Substitutions in a nanobody modelled against bacterial YaeQ

The nanobody covers a surface of YaeQ made mostly of β-strands and their connecting loops, where aromatic and other nonpolar side chains lie among polar ones. All structures here are predicted, and every change in binding is a computer's assessment of a modelled interface, not a measurement.

Target sequence: MAQKATIYKAHINVADMDRHVYLDVPHTVACHPSETHRRLMLRLLAWALNADENLTFTKGMSSTDEPDLWTKSLSDEIELWIDLGLPDEKRIRKASNRAKKVIIFAYGNNAATAWWQQNKSKITQSDNISVIYIDDETLSQLESILARTMQIQLTIESEQAWLTSGETSITITPEWWHR

Starting nanobody: QVQLVESGGGLVQAGGSLRLSCAASGRTGDVLLYGWFRQAQGKEREFVATINVETGKTYYTNSVKGRFTISRDDATNTVYLQMNSLKPEDTAIYYCAALSIRRTGDGQPKRAKFYWGQGTQVTVSS

Predicted structure:
Amino acid sequence: MAQKATIYKAHINVADMDRHVYLDVPHTVACHPSETHRRLMLRLLAWALNADENLTFTKGMSSTDEPDLWTKSLSDEIELWIDLGLPDEKRIRKASNRAKKVIIFAYGNNAATAWWQQNKSKITQSDNISVIYIDDETLSQLESILARTMQIQLTIESEQAWLTSGETSITITPEWWHR
Amino acid sequence: QVQLVESGGGLVQAGGSLRLSCAASGRTGDVLLYGWFRQAQGKEREFVATINVETGKTYYTNSVKGRFTISRDDATNTVYLQMNSLKPEDTAIYYCAALSIRRTGDGQPKRAKFYWGQGTQVTVSS
């Protein structure tokens, strides 16, 4: 039997004091049975950290040709490609060639470290790829706020981020492995 | 709980000036940033200017740089927006805003919240 995606609603308010971006956006996102709750919450965090009126979620895991999030120009050029996880060399090369800028949100503890060692040389040779690491403790805290309907405030100041939802507060200090 | 009351809006001819004021009251000790935003008819609210309470650093949207100045009088908890060389495209409702951050006893953020005033109309005639 095929399992159905679960629909989540996340209203995200972003106050990014570093980029001076202030947005208040309702999202409806589907979580496919093959997607962990951890990955779903990382998708929402990645959106909020890069908030832009034109930043959208894609088909993600169900497409080999799309990132997890992107921005496109009016002429359909990919300006920003965001991948979550540990893309292989072929995927990294595709993203770098198709988009003006690529950000990889790496996670998975020891697997992420091994992936980084394998790919660091090629990633750093490219001039349009950045890598940010999100640790397991942060992801576990994000999972604790997952609900069918969520109200999320993200505030970013001096490269620190504070995410609040109800009574929960999460401090996120992004760890850039490469900028 | 921060209350914000704007004043100083009105009708002005292109090339003119206005000074907006925003009186802040309530729990203002937790405010990290004050700002001015505006909303033209049929458009989304947009950022105009901000001032950081601790550092005094200011930031402006590109369309107002060199024409608008945000400032703050700490003694009176009043935030100002001096608007010079006004253009018809500056016509909007102007809102004062405050970003408040409350922290736990160990310094960790507990809650961040924007507070908004009710707005003051600025109309620039050609």

Numbering runs sequentially along each chain and follows no antibody scheme. Substitutions are always in the binder, and each design is made from and compared with the best so far, the incumbent.

At the start, binder Leu32 and Leu33 in CDR1 rest on target Met17. Framework Phe37 and Phe47 join Thr50 of CDR2 around target Tyr22, while binder Tyr59 lies against target His20. CDR3 reaches target Ala15, Trp162, Gly166 and Ser169.

The first design is p.Arg111Ile + p.Ala112Phe, in CDR3. Arg111 hydrogen-bonds to the backbone of target Gly166, and Ala112 grazes target Gln153, Thr155 and Thr164. The design scores above the start and becomes the incumbent. In a shifted pose, Ile111 only brushes target Gln153, but Phe112 packs against target Asn13, Val14, Ala15, Gln153 and Leu154 and makes a backbone hydrogen bond to Gln153. Covering these strands with a ring plausibly outweighs the contacts lost at target Gly166, Tyr22 and Trp162.

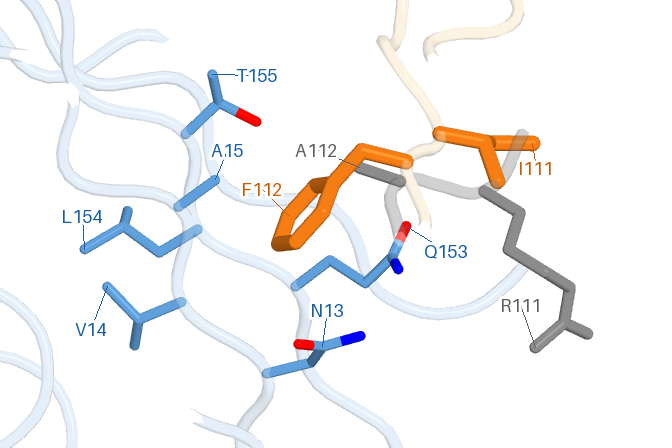
Close-up of p.Arg111Ile + p.Ala112Phe near target Asn13, Ala15 and Gln153, with old side chains gray, new ones orange and target residues blue. The close-ups each come from a single predicted structure, whose polar contacts are dashed; a bond that most other predictions lack is treated as absent in the text.

In p.Leu32Gly + p.Lys110His + p.Ile111Lys + p.Phe112Met, Leu32 gives up its place on target Met17 and Phe112 its place on the strands; Lys110 and Ile111 have only glancing contacts. The calculation strongly disfavors the design and finds no reliable pose. Loss of nonpolar bulk in both loops may be responsible.

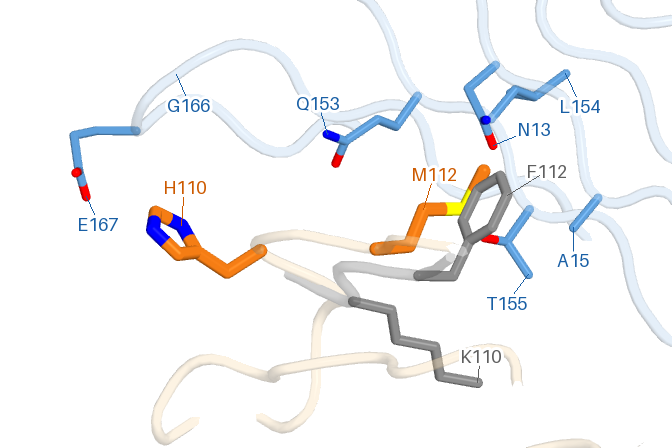
p.Lys110His + p.Phe112Met with target Asn13, Gln153 and Glu167.

Neither residue replaced in p.Asn52Lys + p.Gln108Gly, in CDR2 and CDR3 respectively, has a steady target contact. This design is predicted to bind much more tightly and is carried forward. Lys52 forms a salt bridge with target Glu157, while Gly108 makes no lasting contact. The pose shifts, bringing binder Leu33, Phe47 and Thr50 onto target Tyr22 at the expense of contacts with target Ala15, Met17 and His20. The charge pair is the likeliest cause, although the glycine could help CDR3 settle.

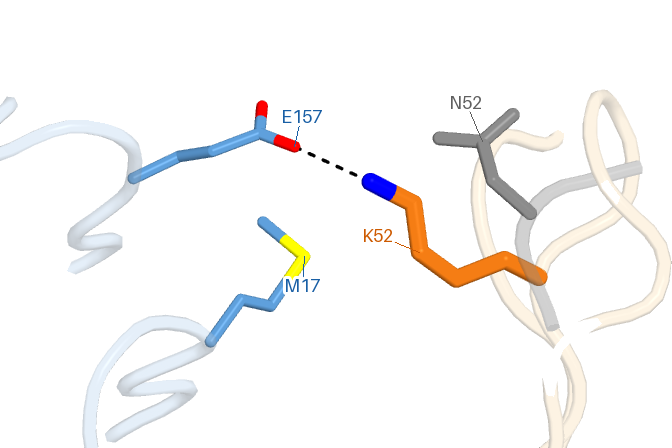
p.Asn52Lys with target Met17 and Glu157.

The pair p.Val31Thr + p.Lys113Arg alters CDR1 and CDR3 residues that also lack steady contacts. It scores far below the incumbent. Thr31 remains unengaged, whereas Arg113 gains a salt bridge with target Glu167 and a hydrogen bond to the backbone of target Gly166. Framework Trp116 leaves target Asp24, but the contacts do not readily explain so large a drop.

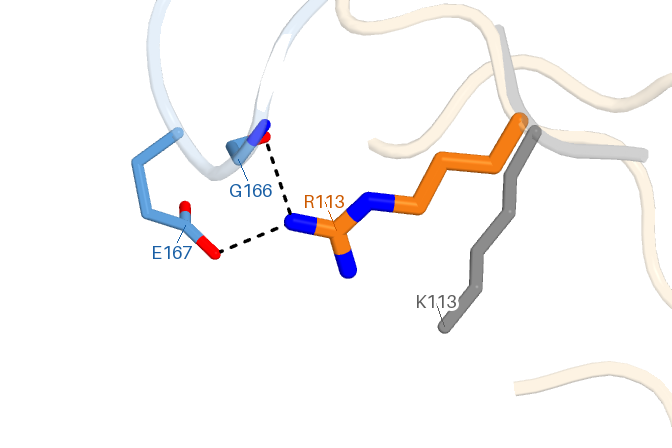
p.Lys113Arg with target Gly166 and Glu167.

All three loops change in p.Leu33Tyr + p.Tyr59Phe + p.Leu99Met + p.Ile111Pro. Leu33 sits on target Tyr22, Tyr59 packs and hydrogen-bonds with target His20, Leu99 skims the strands near target Ala15, and Ile111 now rests on target Thr164 and Glu167. The set is predicted to weaken binding greatly. Tyr33 and Met99 reach target Met17 and Glu157, Pro111 meets target Trp162, and Phe59, lacking a hydroxyl, keeps only its packing. The pose moves, and binder Leu32, Thr50 and Arg102 lose their holds on target Met17, Tyr22 and Glu167, respectively. The new contacts apparently cannot replace the old.

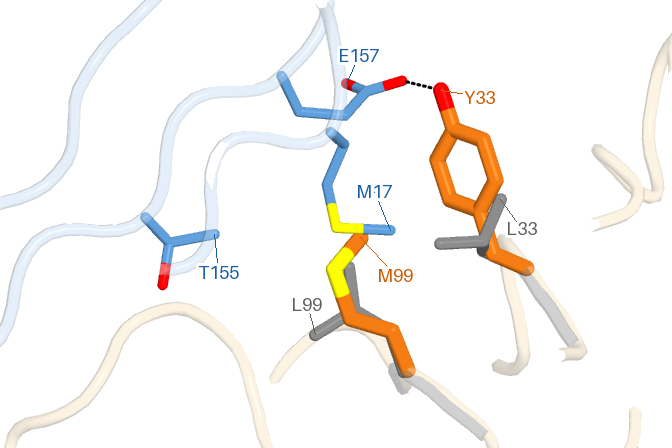
p.Leu33Tyr + p.Leu99Met with target Met17, Thr155 and Glu157.

The CDR3 design p.Leu99Pro + p.Phe114Tyr replaces the lightly engaged Leu99 and a ring that lies on target Asn13 and Gln153. It is heavily disfavored by the calculation, with no dependable pose. Proline could distort the base of the loop, though the added hydroxyl may also be to blame.

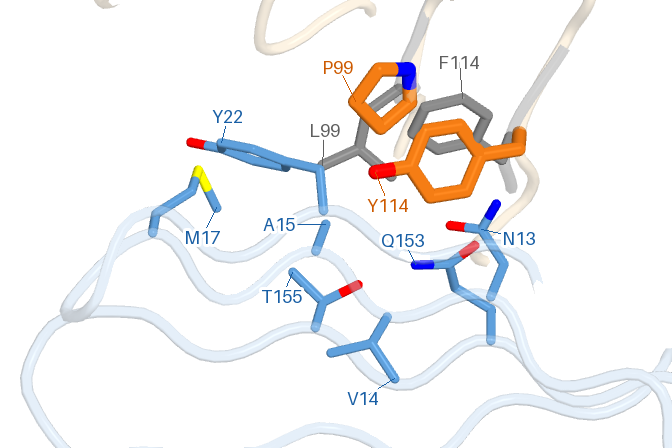
p.Leu99Pro + p.Phe114Tyr with target Asn13, Ala15 and Gln153.

The design p.Tyr59Asn + p.Arg102Leu + p.Phe112Val + p.Phe114Thr changes the partners of target His20 (Tyr59), Glu167 (Arg102, through a salt bridge), Thr155 and Trp162 (Phe112 in the current pose), and Asn13 and Gln153 (Phe114). Predicted binding is far weaker, and no trustworthy complex emerges. Removing aromatic rings and a charge together probably leaves too little to hold the binder.

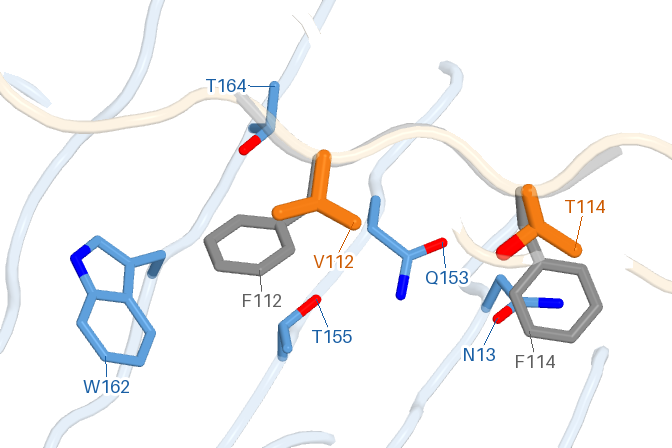
p.Phe112Val + p.Phe114Thr with target Asn13, Thr155 and Trp162.

With p.Lys52Asn + p.Ile111Arg + p.Phe112Ala + p.Lys113Arg, three positions revert and the unengaged Lys113 changes. Beforehand, Lys52 pairs with target Glu157, Ile111 rests on target Thr164 and Glu167, and Phe112 on target Thr155 and Trp162. The result scores well below the incumbent. All the new residues merely brush the target, and binder Arg102 loses its salt bridge, suggesting a general loosening.

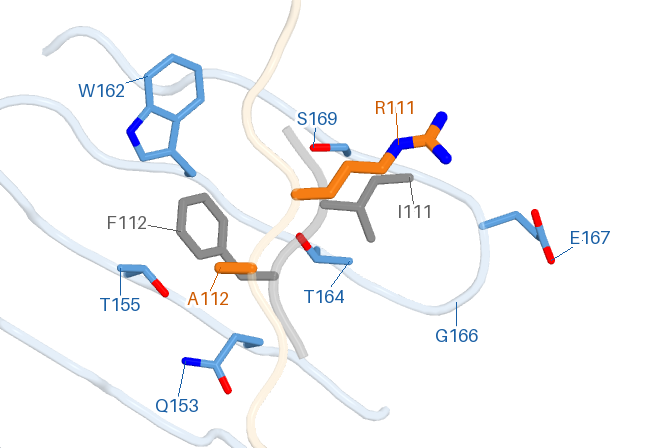
p.Ile111Arg + p.Phe112Ala with target Thr155, Trp162 and Glu167.

In p.Tyr59Gln + p.Pro109His, the outgoing Tyr59 is hydrogen-bonded to target His20, and Pro109 of CDR3 lies on target Ser169. The calculation disfavors the pair by a wide margin and cannot place it with confidence. Glutamine can hydrogen-bond but has no ring to lay against the histidine, which may matter.

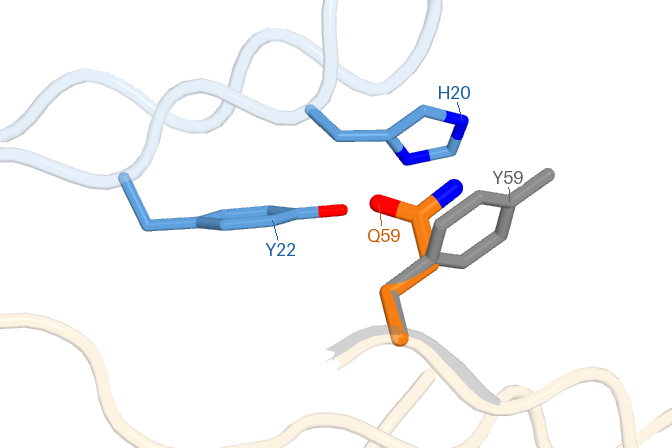
p.Tyr59Gln with target His20 and Tyr22.

The design p.Thr104Ser + p.Gly107Thr + p.Pro109Lys + p.Phe114Met is confined to CDR3. Thr104 and Gly107 have no steady partners, Pro109 contacts target Ser169, and Phe114 contacts target Asn13 and Gln153. It is predicted to bind more tightly and becomes the incumbent. Ser104 and Thr107 stay unengaged, and Met114 retains the contact with target Asn13. Lys109 keeps that with target Ser169 and hydrogen-bonds to Gln141 in a target helix, while framework Arg45 gains a salt bridge with target Asp24. These polar links may explain the gain, though no substitution is isolated.

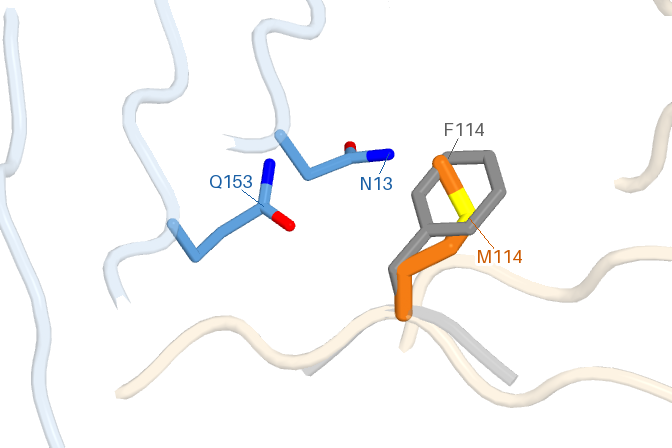
p.Phe114Met with target Asn13 and Gln153.

The pair p.Leu99Asp + p.Arg102Thr replaces the leucine skimming target Ala15, Met17, Gln153 and Thr155 and the arginine paired with target Glu167. It scores far lower and yields no reliable pose. Losing the salt bridge while placing a carboxylate by a partly nonpolar patch is a plausible cause.

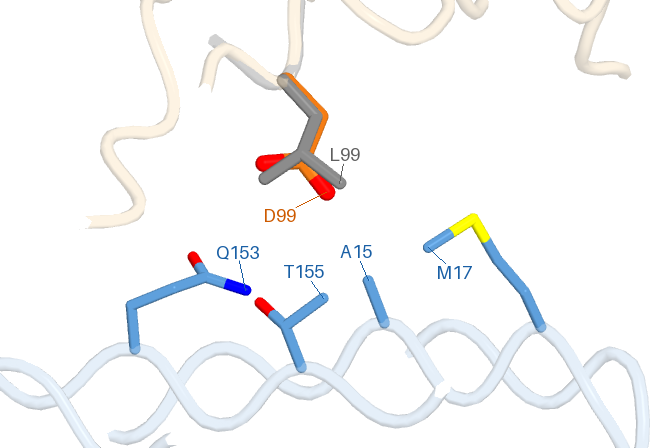
p.Leu99Asp with target Ala15, Met17, Gln153 and Thr155.

In p.Lys52Leu + p.Met114Lys, the original residues meet target Glu157 and Asn13, respectively. The substitutions are predicted to weaken binding sharply, and the pose is uncertain. Leucine cannot pair with the glutamate, and a charge may be unwelcome where methionine packed.

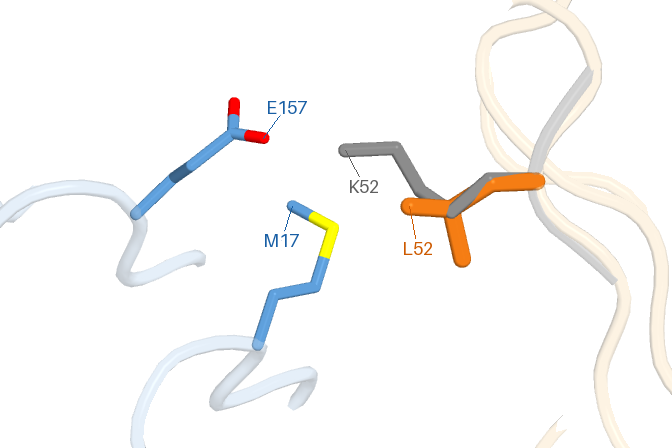
p.Lys52Leu with target Met17 and Glu157.

The design p.Ile111Val + p.Phe112Ile trims Ile111, which rests on target Glu167, and Phe112, which packs on target Thr155 and Trp162 and makes a backbone hydrogen bond to target Thr164. It falls far below the incumbent in the calculation. Val111 only grazes the target, and Ile112 keeps its packing partners but not the hydrogen bond. The smaller side chains seem to seat the loop less snugly.

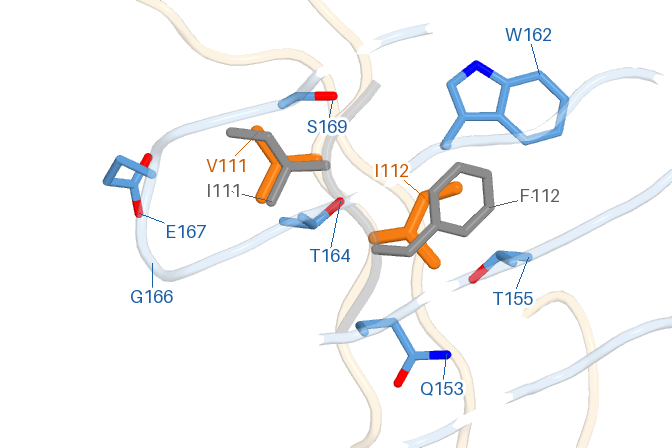
p.Ile111Val + p.Phe112Ile with target Trp162, Thr164 and Glu167.

Chemically conservative, p.Lys52Arg + p.Leu99Val alters the partner of target Glu157 and the leucine near target Ala15. The design is strongly disfavored by the calculation, and no convincing pose is found. Since charge and nonpolar character are preserved, shape probably matters at one or both positions.

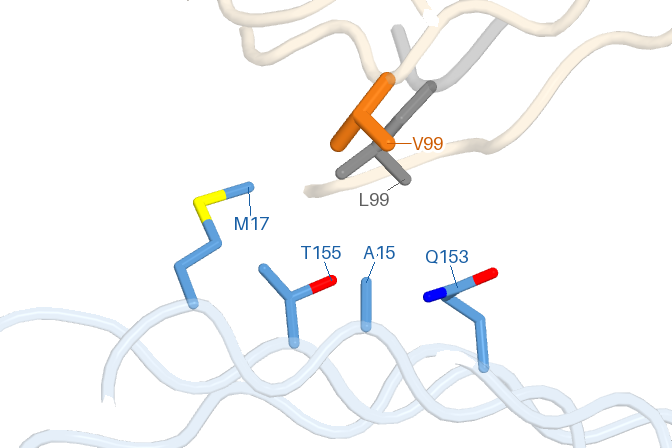
p.Leu99Val with target Ala15, Met17, Gln153 and Thr155.

The reversions p.Lys109Pro + p.Phe112Ala remove the lysine at target Gln141 and Ser169 and the ring on target Thr155 and Trp162. The design is predicted to bind much more weakly. Pro109 keeps only the contact with target Ser169, and Ala112 only the backbone bond to target Thr164. The pose shifts and binder Arg102 and Ile111 leave target Glu167, suggesting that the CDR3 contacts support one another.

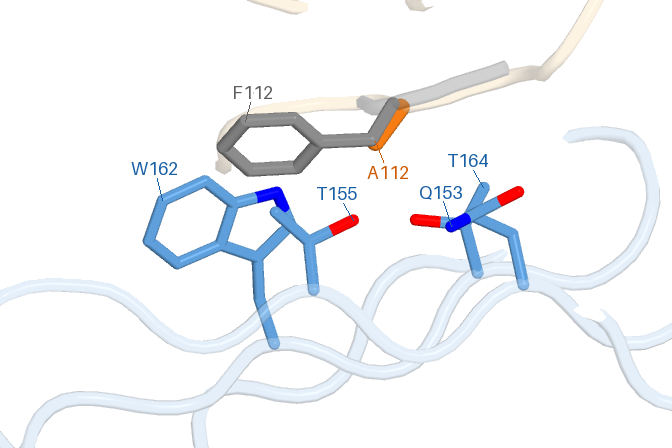
p.Phe112Ala with target Thr155, Trp162 and Thr164.

In p.Tyr59Ala + p.Phe112Leu, the rings on target His20 and on target Thr155 and Trp162 both become aliphatic. The design scores far below the incumbent. In an altered pose, Ala59 meets target Tyr22, which binder Leu33 leaves, and Leu112 holds only target Trp162. The smaller residues probably cannot maintain the earlier fit.

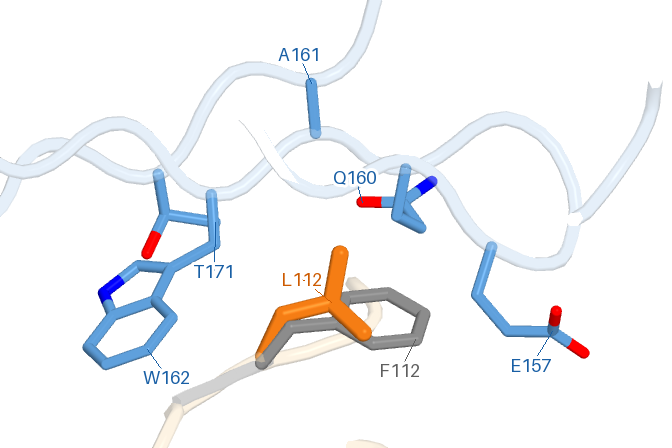
p.Phe112Leu with target Glu157, Trp162 and Thr171.

The pair p.Thr50Tyr + p.Ile111Val enlarges a residue on target Tyr22 and shortens one on target Glu167. It is predicted to weaken binding greatly. Tyr50 packs and hydrogen-bonds with target Tyr22, but binder Leu33 loses that residue and binder Tyr59 loses its hydrogen bond to target His20, which suggests crowding. Val111 again makes only faint contact and may share the cost.

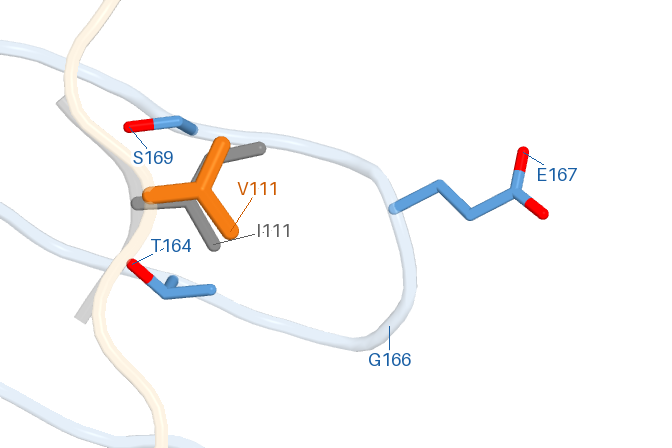
p.Ile111Val with target Thr164, Glu167 and Ser169.

In p.Val31Thr + p.Arg102Thr + p.Ser104Asn + p.Phe112Pro, Val31 and Ser104 start without steady contacts, Arg102 pairs with target Glu167, and Phe112 engages target Thr155, Trp162 and Thr164. The calculation strongly disfavors the design. Pro112 keeps those partners and Asn104 hydrogen-bonds to the backbone of target Glu167, but neither threonine engages. The lost salt bridge, along with packing lost by binder Lys109 and Lys110 on target Ser169 and Trp162, may account for the decline.

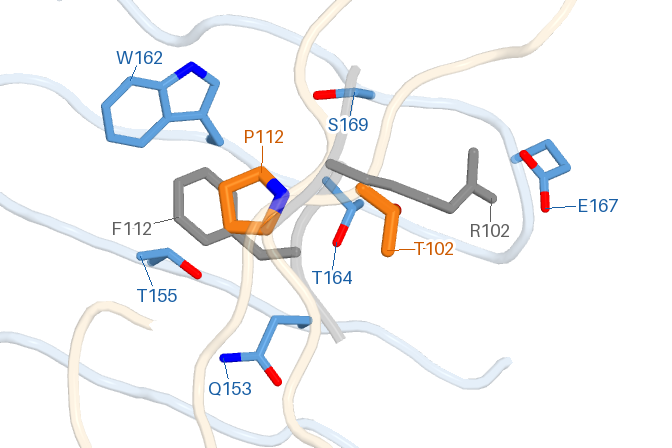
p.Arg102Thr + p.Phe112Pro with target Thr155, Trp162 and Glu167.

The best design overall carries p.Asn52Lys + p.Thr104Ser + p.Gly107Thr + p.Gln108Gly + p.Pro109Lys + p.Arg111Ile + p.Ala112Phe + p.Phe114Met. It scores far above the start, and its interface is predicted with confidence.

Final nanobody: QVQLVESGGGLVQAGGSLRLSCAASGRTGDVLLYGWFRQAQGKEREFVATIKVETGKTYYTNSVKGRFTISRDDATNTVYLQMNSLKPEDTAIYYCAALSIRRSGDTGKKIFKMYWGQGTQVTVSS

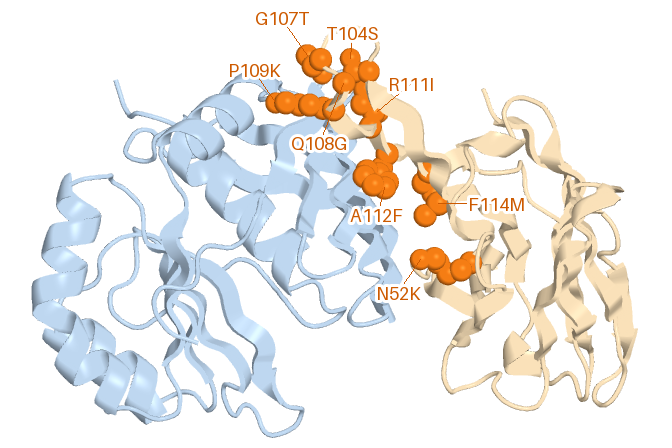
The whole final complex, with the target pale blue, the binder pale orange and side chains that differ from the start as orange spheres.

The predictions favor a binder that combines close packing with positive charges opposite this surface's acidic residues, although substitutions always came in groups and individual roles are inferred. Binder Lys52, Arg102 and Arg45 pair with target Glu157, Glu167 and Asp24, and binder Lys109 reaches target Gln141. Target Tyr22 is best enclosed by binder Leu33, Phe37, Phe47 and a small Thr50, with binder Leu32 on target Met17 and the ring and hydroxyl of binder Tyr59 at target His20. In CDR3, the favored arrangement has an aromatic Phe112 on target Thr155 and Trp162, Lys110 also on Trp162, Ile111 against target Glu167 and an uncharged Met114 on target Asn13.

The calculations argue against shrinking binder Ile111 or Phe112, enlarging Thr50, or replacing Lys52, Tyr59 or Arg102. Every design that changes binder Leu99 also scores far lower, despite that residue's light contact. An added polar bond is not enough in itself, as the designs with binder Arg113 or Tyr50 show; the predictions favor new contacts that leave the surrounding fit intact.